# An antibody interface on the omega subunit of *Aerococcus* RNA polymerase

## The chemical problem of the site

The target is the omega subunit of DNA-directed RNA polymerase from *Aerococcus*, a small protein that in bacteria helps the polymerase assemble. The binder is an antibody Fv, with a heavy chain (HC) and a light chain (LC). Every structure and every outcome described here is computed; nothing has been measured at the bench.

Target sequence: MIIYPSIDRLLEKVNSKYSLCSVSAKRAHDLQVNRNPMLNEYRSPKYVGQALEEITSNDLVIDPESLR

Starting Fv, HC then LC: VH: QVQLVQSGGEVKKPGASVKVSCKASGYTSSIGNVSWVRQAPGQGLEWMGWIRSADDETNYEQKFQGRVTMTTDTSTGTAYMELRSLTSDDTAVYYCARVQLIFHDGPLAYYMGVWGQGTTVTVSS VL: DIQLTQSPDSLAVSLGERATINCKSSQSLLDEEEGRYNLAWYQQKPGQPPKLLIYWASILHSGVPDRFSGSGSGTDFTLTISSLQAEDVAVYYCQQNLQNPVTFGGGTKVDIK

Backbone model:
Amino acid sequence: MIIYPSIDRLLEKVNSKYSLCSVSAKRAHDLQVNRNPMLNEYRSPKYVGQALEEITSNDLVIDPESLR
Amino acid sequence: QVQLVQSGGEVKKPGASVKVSCKASGYTSSIGNVSWVRQAPGQGLEWMGWIRSADDETNYEQKFQGRVTMTTDTSTGTAYMELRSLTSDDTAVYYCARVQLIFHDGPLAYYMGVWGQGTTVTVSS
Amino acid sequence: DIQLTQSPDSLAVSLGERATINCKSSQSLLDEEEGRYNLAWYQQKPGQPPKLLIYWASILHSGVPDRFSGSGSGTDFTLTISSLQAEDVAVYYCQQNLQNPVTFGGGTKVDIK
Repeated sequence: MIIYPSIDRLLEKVNSKYSLCSVSAKRAHDLQVNRNPMLNEYRSPKYVGQALEEITSNDLVIDPESLR
Repeated sequence: QVQLVQSGGEVKKPGASVKVSCKASGYTSSIGNVSWVRQAPGQGLEWMGWIRSADDETNYEQKFQGRVTMTTDTSTGTAYMELRSLTSDDTAVYYCARVQLIFHDGPLAYYMGVWGQGTTVTVSS
Repeated sequence: DIQLTQSPDSLAVSLGERATINCKSSQSLLDEEEGRYNLAWYQQKPGQPPKLLIYWASILHSGVPDRFSGSGSGTDFTLTISSLQAEDVAVYYCQQNLQNPVTFGGGTKVDIK
């Protein structure tokens, strides 16, 4: 279980807040379409928040090369 | 920093069972999706199956169907793989690997990003 | 099931020279949804678990030296080490995750000549 992560903690894992927007949108769509959660429980009722929880849990990883 | 720590090596007799544990530690205690891969001495990698801790869905390679059981304990961040009816052909190093979803400029890919240190299981009479 | 056949089984390359490893799949590895080939390359040094080098056939995982590169399409894929270093002595495996069961190639051992 992950409490909704602060922007500061998320930025420790990524180099750019623009990448947070892109990855969370892509994963939110993936969650909606493919029904493939990586956590058994989410704090956020929204797919975008759930994607952010997966980043915090290190189940969803942003490759730094893609941030360029 | 996510690490996977596996249980220690075991020596078993033919017909016995072995249960290998794989515990997540470090930055996150979530075990996530876990694949089990084994490697016989001097041989290549052999995928045994995976378990998704979110819903306990499993997918076993046909060779192991009926002999393998994979489980997770989300409260401890631990995955387990039990292999029954052991033979000498089951002598191998058994790895757990956390399957992560990687984002790269649009596409998402699953890959085995974090591996345990391996557990040597020796089956001899 | 998708079978992966690696060649050669082993190869010896002089320091600083190019090493080329091939992987052939029994069927196309194209992921229709993503428009990319679902093939990864892993490096396994003696006594260690495998380590991801390349995913989506050609994308270099972060932290992997740029002397490693991947290419190919359809059923034919190549891992290239442009200038072999001593620390590159290992066994290399290709892996598909397009469909279950997940399968690995048989491995290619790379040694210094």

Residues are numbered sequentially along each chain, not by an antibody scheme.

The site mixes features that call for different partners. A target helix presents Lys26, Arg27 and Asp30, so positive and negative charges lie close together. A neighbouring strand offers greasy Leu60, Val61 and Ile62, flanked by acidic Asp59 and Asp63. A loop from Arg35 to Asn40 adds exposed Met38 and Leu39. A binder has to cover the greasy patches without leaving the charges around them unpaired.

The starting design meets the site mostly with CDR-H3. HC Leu101 and HC Phe103 pack on the target and pair with its strand through their backbones, while HC Arg98 forms a salt bridge with target Asp59. The light chain contributes at the edge, where LC Glu34 pairs with target Lys26. This is the first working design.

## The helix face and the polar rim

The first candidate combines four substitutions: aspartate in place of HC Thr28, leucine in place of HC Ile102, glycine in place of HC Leu108 and proline in place of LC Leu60. It scores far below the working design, which stays. In CDR-H3, Leu108 packs on target Lys26, Arg27 and Asp30; glycine has no side chain to do so. In CDR-H1, Asp28 brings a negative charge near target Asp59. Either change could plausibly contribute to the loss, but the set cannot be separated. Leu102 even gains contact with target Val61, and LC position 60 hardly meets the target either way.

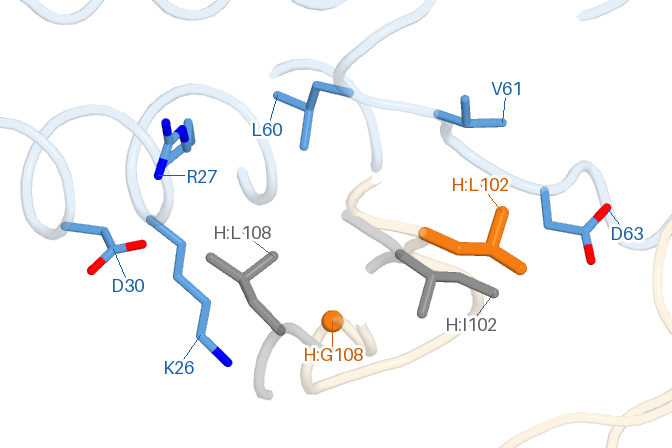
Glycine in place of HC Leu108 and leucine in place of HC Ile102, near target Lys26, Arg27, Asp30 and Asp63; old side chains are gray, new ones orange and target residues blue. In every panel, a dashed line is a polar contact in that particular model; the text counts only contacts that most of the models share.

The next candidate places phenylalanine at two tyrosine positions, HC Tyr110 in CDR-H3 and LC Tyr55 in the framework. Binding is predicted to be impaired, and the working design is kept. Tyr110 hydrogen-bonds to target Asn36 and LC Tyr55 to target Asp63; both phenylalanines leave only slight contact. Phenylalanine lacks the hydroxyl, so the lost polar pairing probably matters, though the two positions are not tested apart. A new hydrogen bond from HC His104 to Asp63 does not make up the difference.

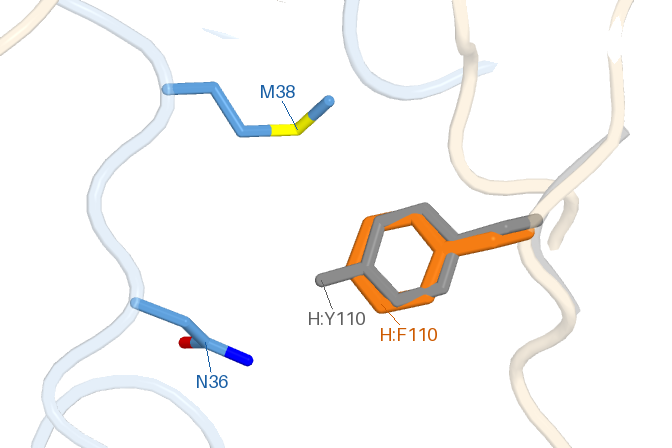
Phenylalanine in place of HC Tyr110, with target Asn36 and Met38.

## CDR-H1 beside the strand

Serine in place of HC Tyr27 leaves the score about where it was, so it is not carried forward. This CDR-H1 tyrosine only grazes target Thr56, and serine loses even that. The side chain probably has little role in the interface.

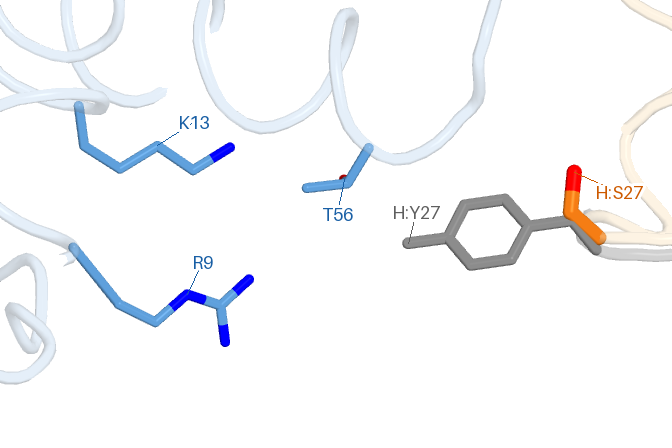
Serine in place of HC Tyr27, with target Arg9, Lys13 and Thr56.

Histidine in place of HC Ser30, also in CDR-H1, is superior by the score and becomes the working design. Serine makes only light contact with target Leu39, Ser57 and Asp59. Histidine packs on Leu39 and hydrogen-bonds to Asp59, while nearby HC Thr28 gives up its packing on Ser57. A larger side chain that is also polar likely suits a spot between a greasy residue and an acid.

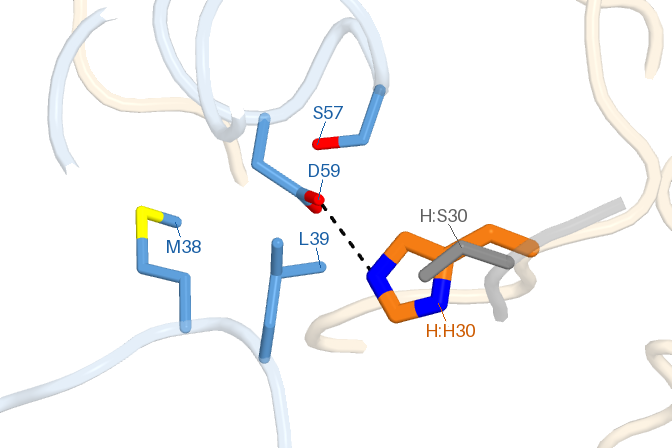
Histidine in place of HC Ser30, with target Met38, Leu39, Ser57 and Asp59.

## Along CDR-H3, from its base to its tip

Isoleucine in place of HC Val99 makes no clear difference to the score, and the working design stands. Both side chains merely brush target Met38. HC Ala54 loses its packing on that methionine, without visible cost. Exchanging two similar greasy residues at the margin is, unsurprisingly, close to neutral.

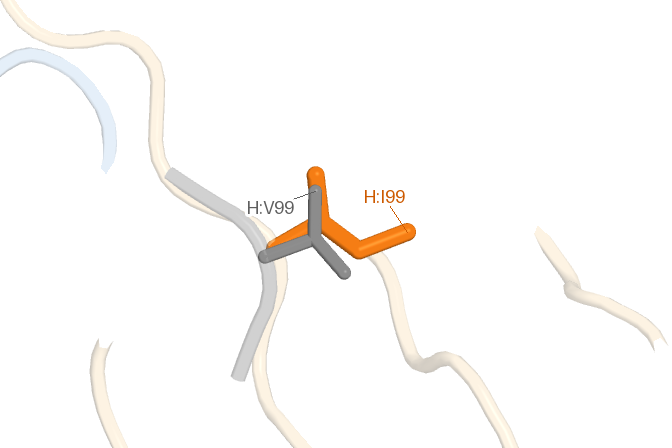
Isoleucine in place of HC Val99, where no target residue is close enough to be drawn.

Phenylalanine in place of HC Tyr27 is then paired with tyrosine in place of HC Leu101. The candidate is far inferior by the score and is set aside. In the working design, Leu101 packs on target Arg27, Met38 and Leu60, and its backbone pairs with Asp59 and Val61. The model of the altered complex is too uncertain to show what replaces these contacts. Serine at position 27 was neutral, which casts suspicion on Tyr101 without proving it.

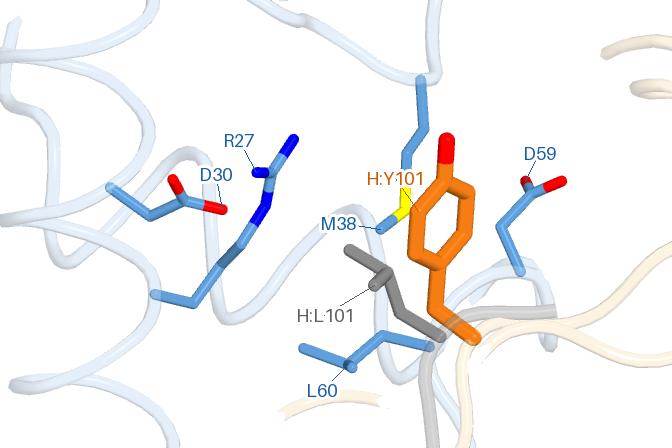
Tyrosine in place of HC Leu101, with target Arg27, Asp30, Met38, Asp59 and Leu60.

Another pair puts serine back in place of HC His30 and aspartate in place of HC Gly106, near the tip of CDR-H3. It scores far below the working design, which is retained. Ser30 gives up the packing on target Leu39 and the hydrogen bond to Asp59. Asp106 gains a salt bridge with target Lys26, yet this evidently does not compensate. HC Arg98 also loses a hydrogen bond to the backbone of target Asn58. How much of the loss belongs to each substitution remains open.

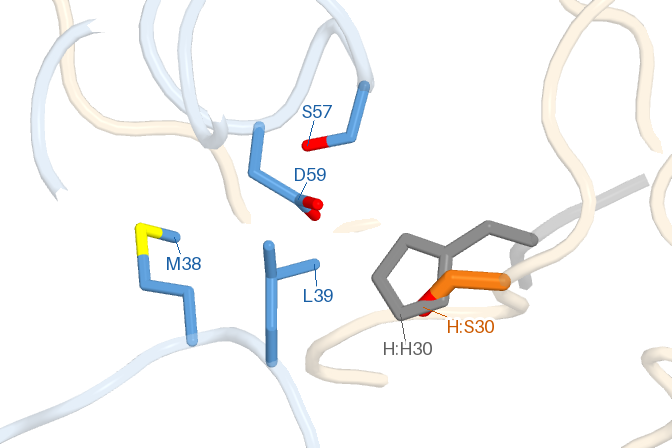
Serine in place of HC His30, with target Met38, Leu39, Ser57 and Asp59.

## The light-chain edge and the helix again

Serine in place of LC Glu32, in CDR-L1, is expected neither to help nor to hurt, and the working design is unchanged. Neither side chain keeps a steady contact with the target, so removing this charge probably has little to act on.

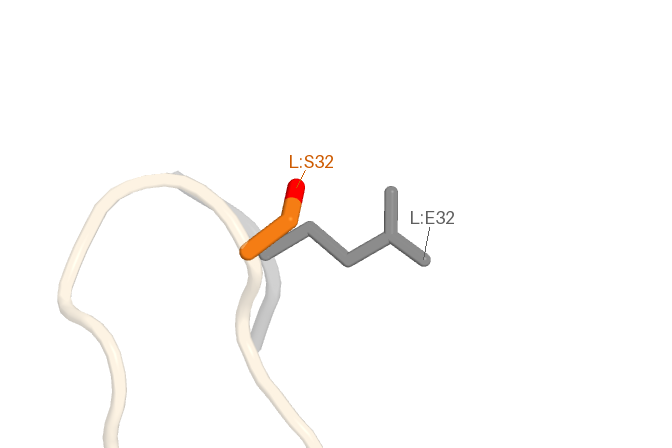
Serine in place of LC Glu32, where no target residue is close enough to be drawn.

Lysine in place of HC Leu108 and arginine in place of HC Tyr110 form the next candidate. They are expected to hurt badly, and neither is kept. Leu108 packs across target Lys26, Arg27 and Asp30, whereas Tyr110 only grazes Asn36 in this working design. The new complex has no dependable model, so its contacts cannot be compared. One plausible problem is the added positive charge close to Lys26 and Arg27.

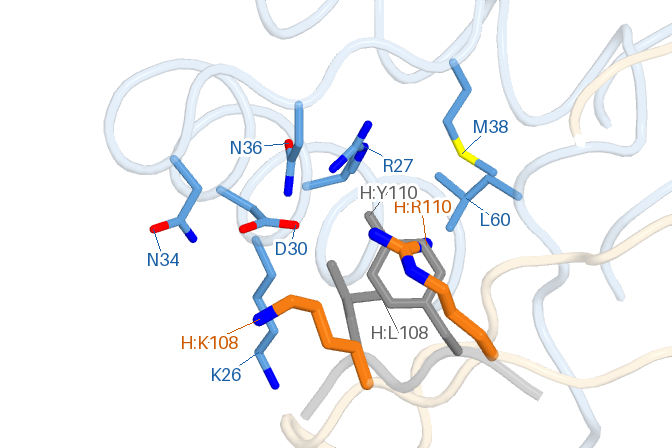
Lysine in place of HC Leu108 and arginine in place of HC Tyr110, with target Lys26, Arg27, Asp30 and Asn36 among the residues drawn.

Phenylalanine in place of HC Leu108, tested alone, also scores below the working design, though not by as wide a margin; leucine stays. The ring keeps all three helix contacts and adds target Leu60. Elsewhere, HC Ala54 loses Met38, HC Phe103 loses Ser22, and HC Arg98 loses its bond to the Asn58 backbone. The bulkier ring may disturb its surroundings more than its extra contact repays.

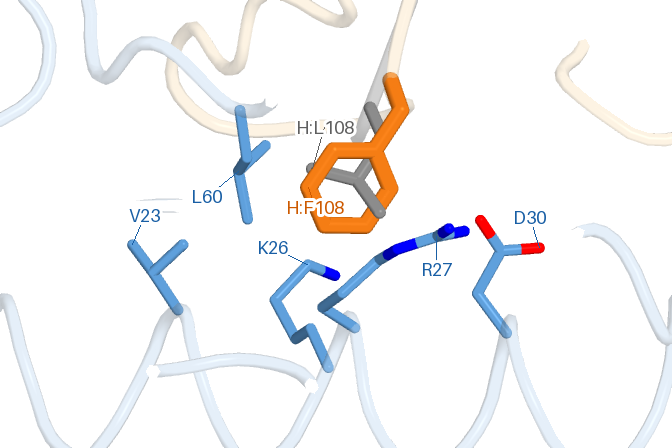
Phenylalanine in place of HC Leu108, with target Val23, Lys26, Arg27, Asp30 and Leu60.

## The centre of CDR-H3

Glycine in place of HC Leu101 is predicted to impair binding severely, and the working design is kept. The backbone hydrogen bonds to target Asp59 and Val61 survive, but the packing on Arg27, Met38 and Leu60 disappears. HC Leu108 turns partly toward Leu60 and loses Lys26 and Asp30. With only one residue changed, the missing greasy side chain is the likely cause: backbone pairing alone does not seem to be enough.

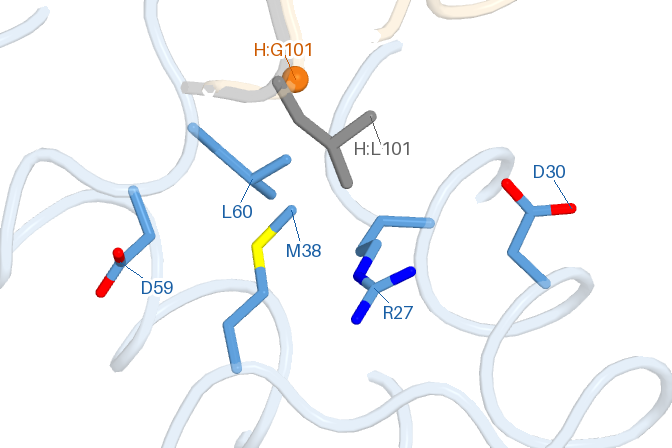
Glycine in place of HC Leu101, with target Arg27, Asp30, Met38, Asp59 and Leu60.

A broader candidate carries asparagine in place of HC Thr28, isoleucine in place of HC Arg52, tyrosine in place of HC Leu101 and tyrosine in place of HC Phe103. It is far inferior to the working design and goes no further. Before the change, Leu101 and Phe103 hold the centre, with Phe103 packing on target Ser22, Val23 and Ile62; Thr28 and Arg52 touch only lightly. No reliable model shows the contacts afterwards. Tyr101 is again present in a poor candidate, but three other changes accompany it.

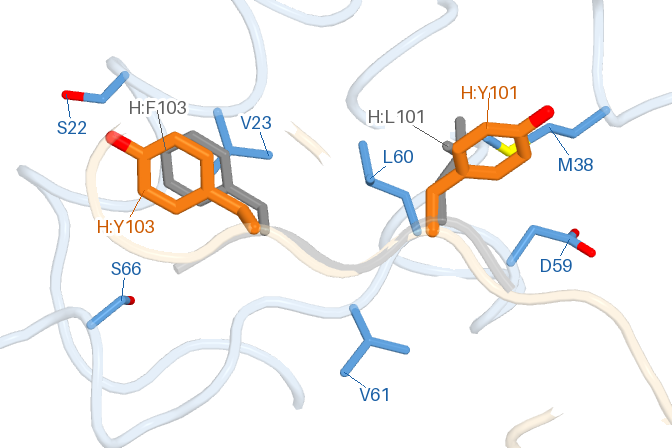
Tyrosine in place of HC Leu101 and of HC Phe103, with target Ser22, Val23, Met38, Leu60 and Val61 among the residues drawn.

## The tip of CDR-H3 and its neighbours

Tyrosine in place of HC His104 and alanine in place of HC Pro107 together score above the working design and are both carried forward. The contacts do not explain the gain. His104 packs on target Glu65, while Tyr104 touches it only lightly; position 107 stays at the fringe of Lys26 throughout. Neither substitution can be credited separately.

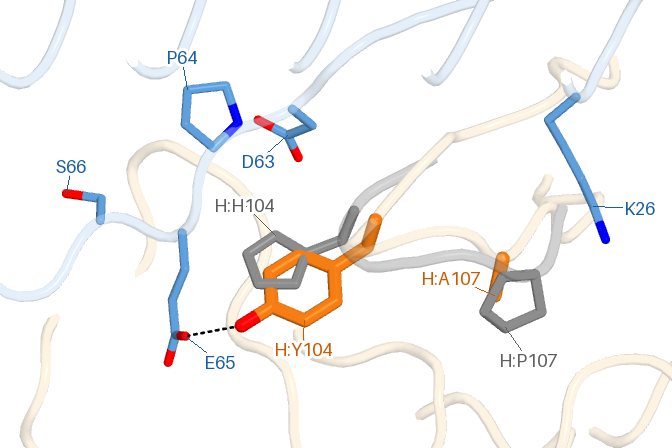
Tyrosine in place of HC His104 and alanine in place of HC Pro107, with target Lys26, Asp63, Pro64, Glu65 and Ser66.

Four substitutions follow: methionine in place of HC Ala54, lysine in place of HC Gln100, asparagine in place of HC Tyr104 and asparagine in place of LC His61. The candidate is inferior by the score, and the working design remains. In CDR-H2, Met54 trades target Met38 and Leu39 for Asn40 and Tyr42. Lys100 keeps its bond to the Asn58 backbone but not its packing on Val61, and Asn104 gains a hydrogen bond to Asp63. HC Arg98 loses its bonds to the backbones of Ser57 and Asn58. The new contacts evidently do not offset the losses, but no single culprit emerges.

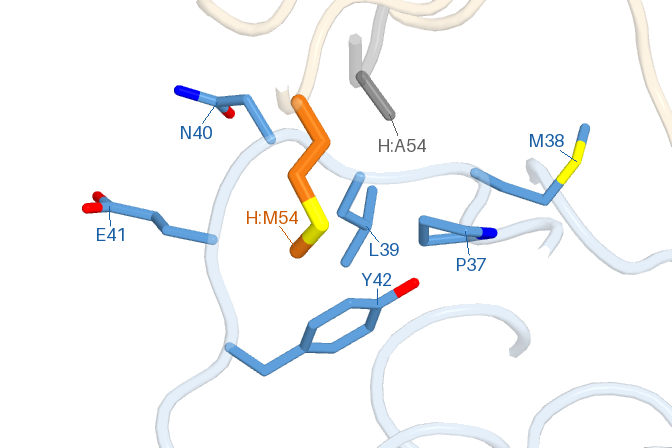
Methionine in place of HC Ala54, with target Pro37, Met38, Leu39, Asn40, Glu41 and Tyr42.

Tyrosine in place of HC Arg98 and isoleucine in place of HC Phe103 are likewise predicted to impair binding, so neither is adopted. Arg98 forms a salt bridge with target Asp59 and bonds to the backbones of Ser57 and Asn58; Tyr98 retains only a hydrogen bond to Asp59. Ile103 still packs on Val23 and Lys26 and gains Ile62. Losing the positive charge opposite Asp59 is a reasonable explanation, although the loss of the aromatic ring at 103 may contribute.

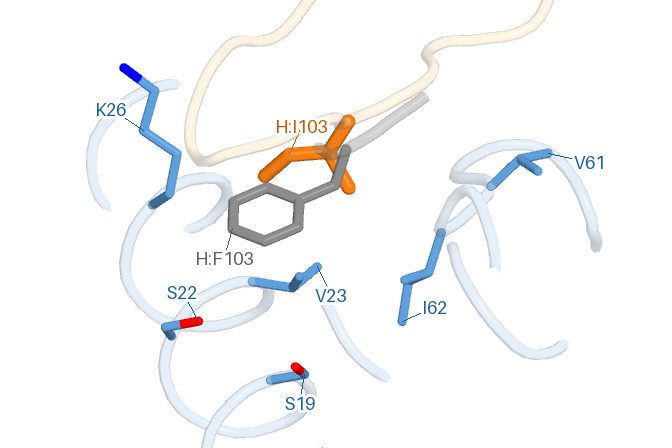
Isoleucine in place of HC Phe103, with target Ser19, Ser22, Val23, Lys26, Val61 and Ile62.

The next candidate combines methionine in place of HC Asn33, tyrosine in place of HC Phe103, asparagine in place of HC Gly106 and phenylalanine in place of LC Leu30. It is superior by the score, and all four substitutions enter the working design. Met33 now packs on target Met38, and Tyr103 reaches Ile62 and Ser66 while giving up Ser22. The backbone of Asn106 hydrogen-bonds to Lys26. Phe30 has no steady contact, though LC Glu33 gains a bond to Asn34. Added greasy and polar contacts fit the gain, but it belongs to the set.

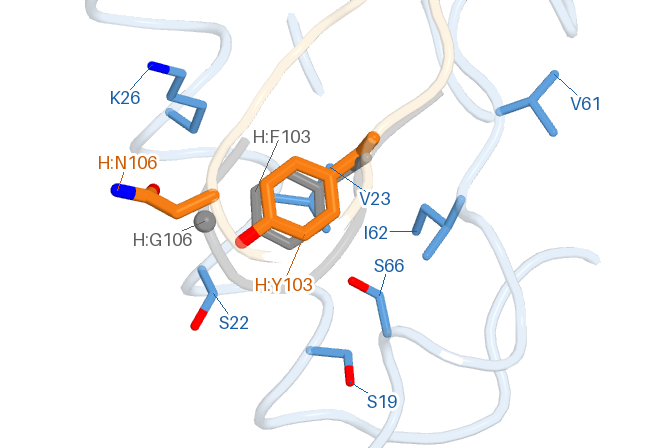
Tyrosine in place of HC Phe103 and asparagine in place of HC Gly106, with target Val23, Lys26, Val61, Ile62 and Ser66 among the residues drawn.

Glutamine in place of HC Tyr111, late in CDR-H3, scores level with the working design and is not adopted. Tyrosine only skims target Val61, and glutamine makes no steady contact. HC Ile102 loses its packing on Asp63, with no evident penalty.

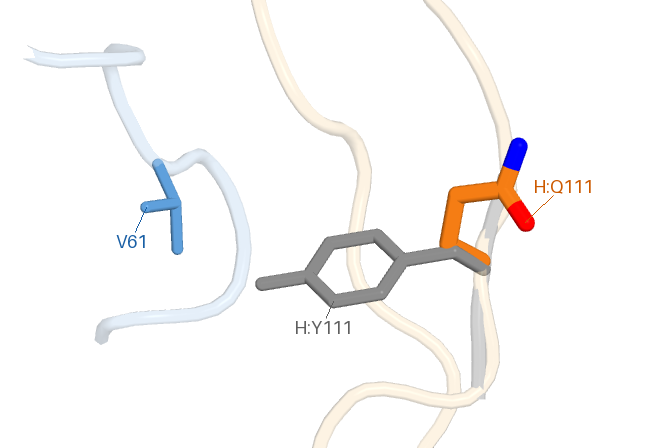
Glutamine in place of HC Tyr111, with target Val61.

## What this target wants from a binder

The best design overall is the one carrying His30, Met33, Tyr103, Tyr104, Asn106 and Ala107 in HC and Phe30 in LC. It scores far above the starting design.

Final Fv, HC then LC: VH: QVQLVQSGGEVKKPGASVKVSCKASGYTSHIGMVSWVRQAPGQGLEWMGWIRSADDETNYEQKFQGRVTMTTDTSTGTAYMELRSLTSDDTAVYYCARVQLIYYDNALAYYMGVWGQGTTVTVSS VL: DIQLTQSPDSLAVSLGERATINCKSSQSLFDEEEGRYNLAWYQQKPGQPPKLLIYWASILHSGVPDRFSGSGSGTDFTLTISSLQAEDVAVYYCQQNLQNPVTFGGGTKVDIK

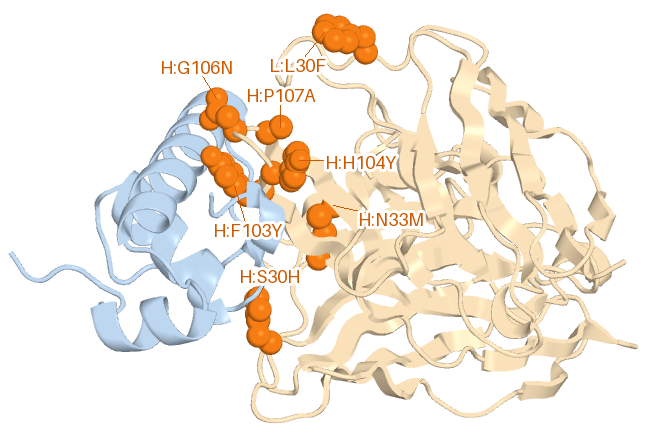
The whole final complex, with the target in pale blue, the binder in pale orange and the side chains that differ from the start as orange spheres.

The predictions favor a CDR-H3 that pairs with the target strand through its backbone and fills the greasy surface with well-sized side chains. HC position 101 wants leucine: glycine alone is very costly, and tyrosine appears only in poor candidates. Position 108 also favors leucine. Phenylalanine alone is worse, and glycine and lysine fail in company. At 103 an aromatic residue looks suitable, with tyrosine part of the best design, but its own effect is never isolated.

Around this core, the charges need partners. Arginine at HC 98 suits target Asp59, and histidine at HC 30 is the clearest single gain, meeting both Leu39 and Asp59. Tyrosine at HC 110 can bond to Asn36; its replacements lose, though always alongside another change. Small alanine at HC 54 and methionine at HC 33 serve the Met38 region, again with evidence from combinations only. LC Glu34 pairs with Lys26 but is never varied.

The predictions advise against emptying positions 101 or 108, adding positive charge beside Lys26 and Arg27, or placing an acid near Asp59, the last two with the doubt that comes from grouped changes. A new salt bridge is no guarantee either, as Asp106 shows. HC positions 27, 99 and 111 and LC position 32 tolerate the single substitutions tried, so they offer room for change but little leverage on predicted binding.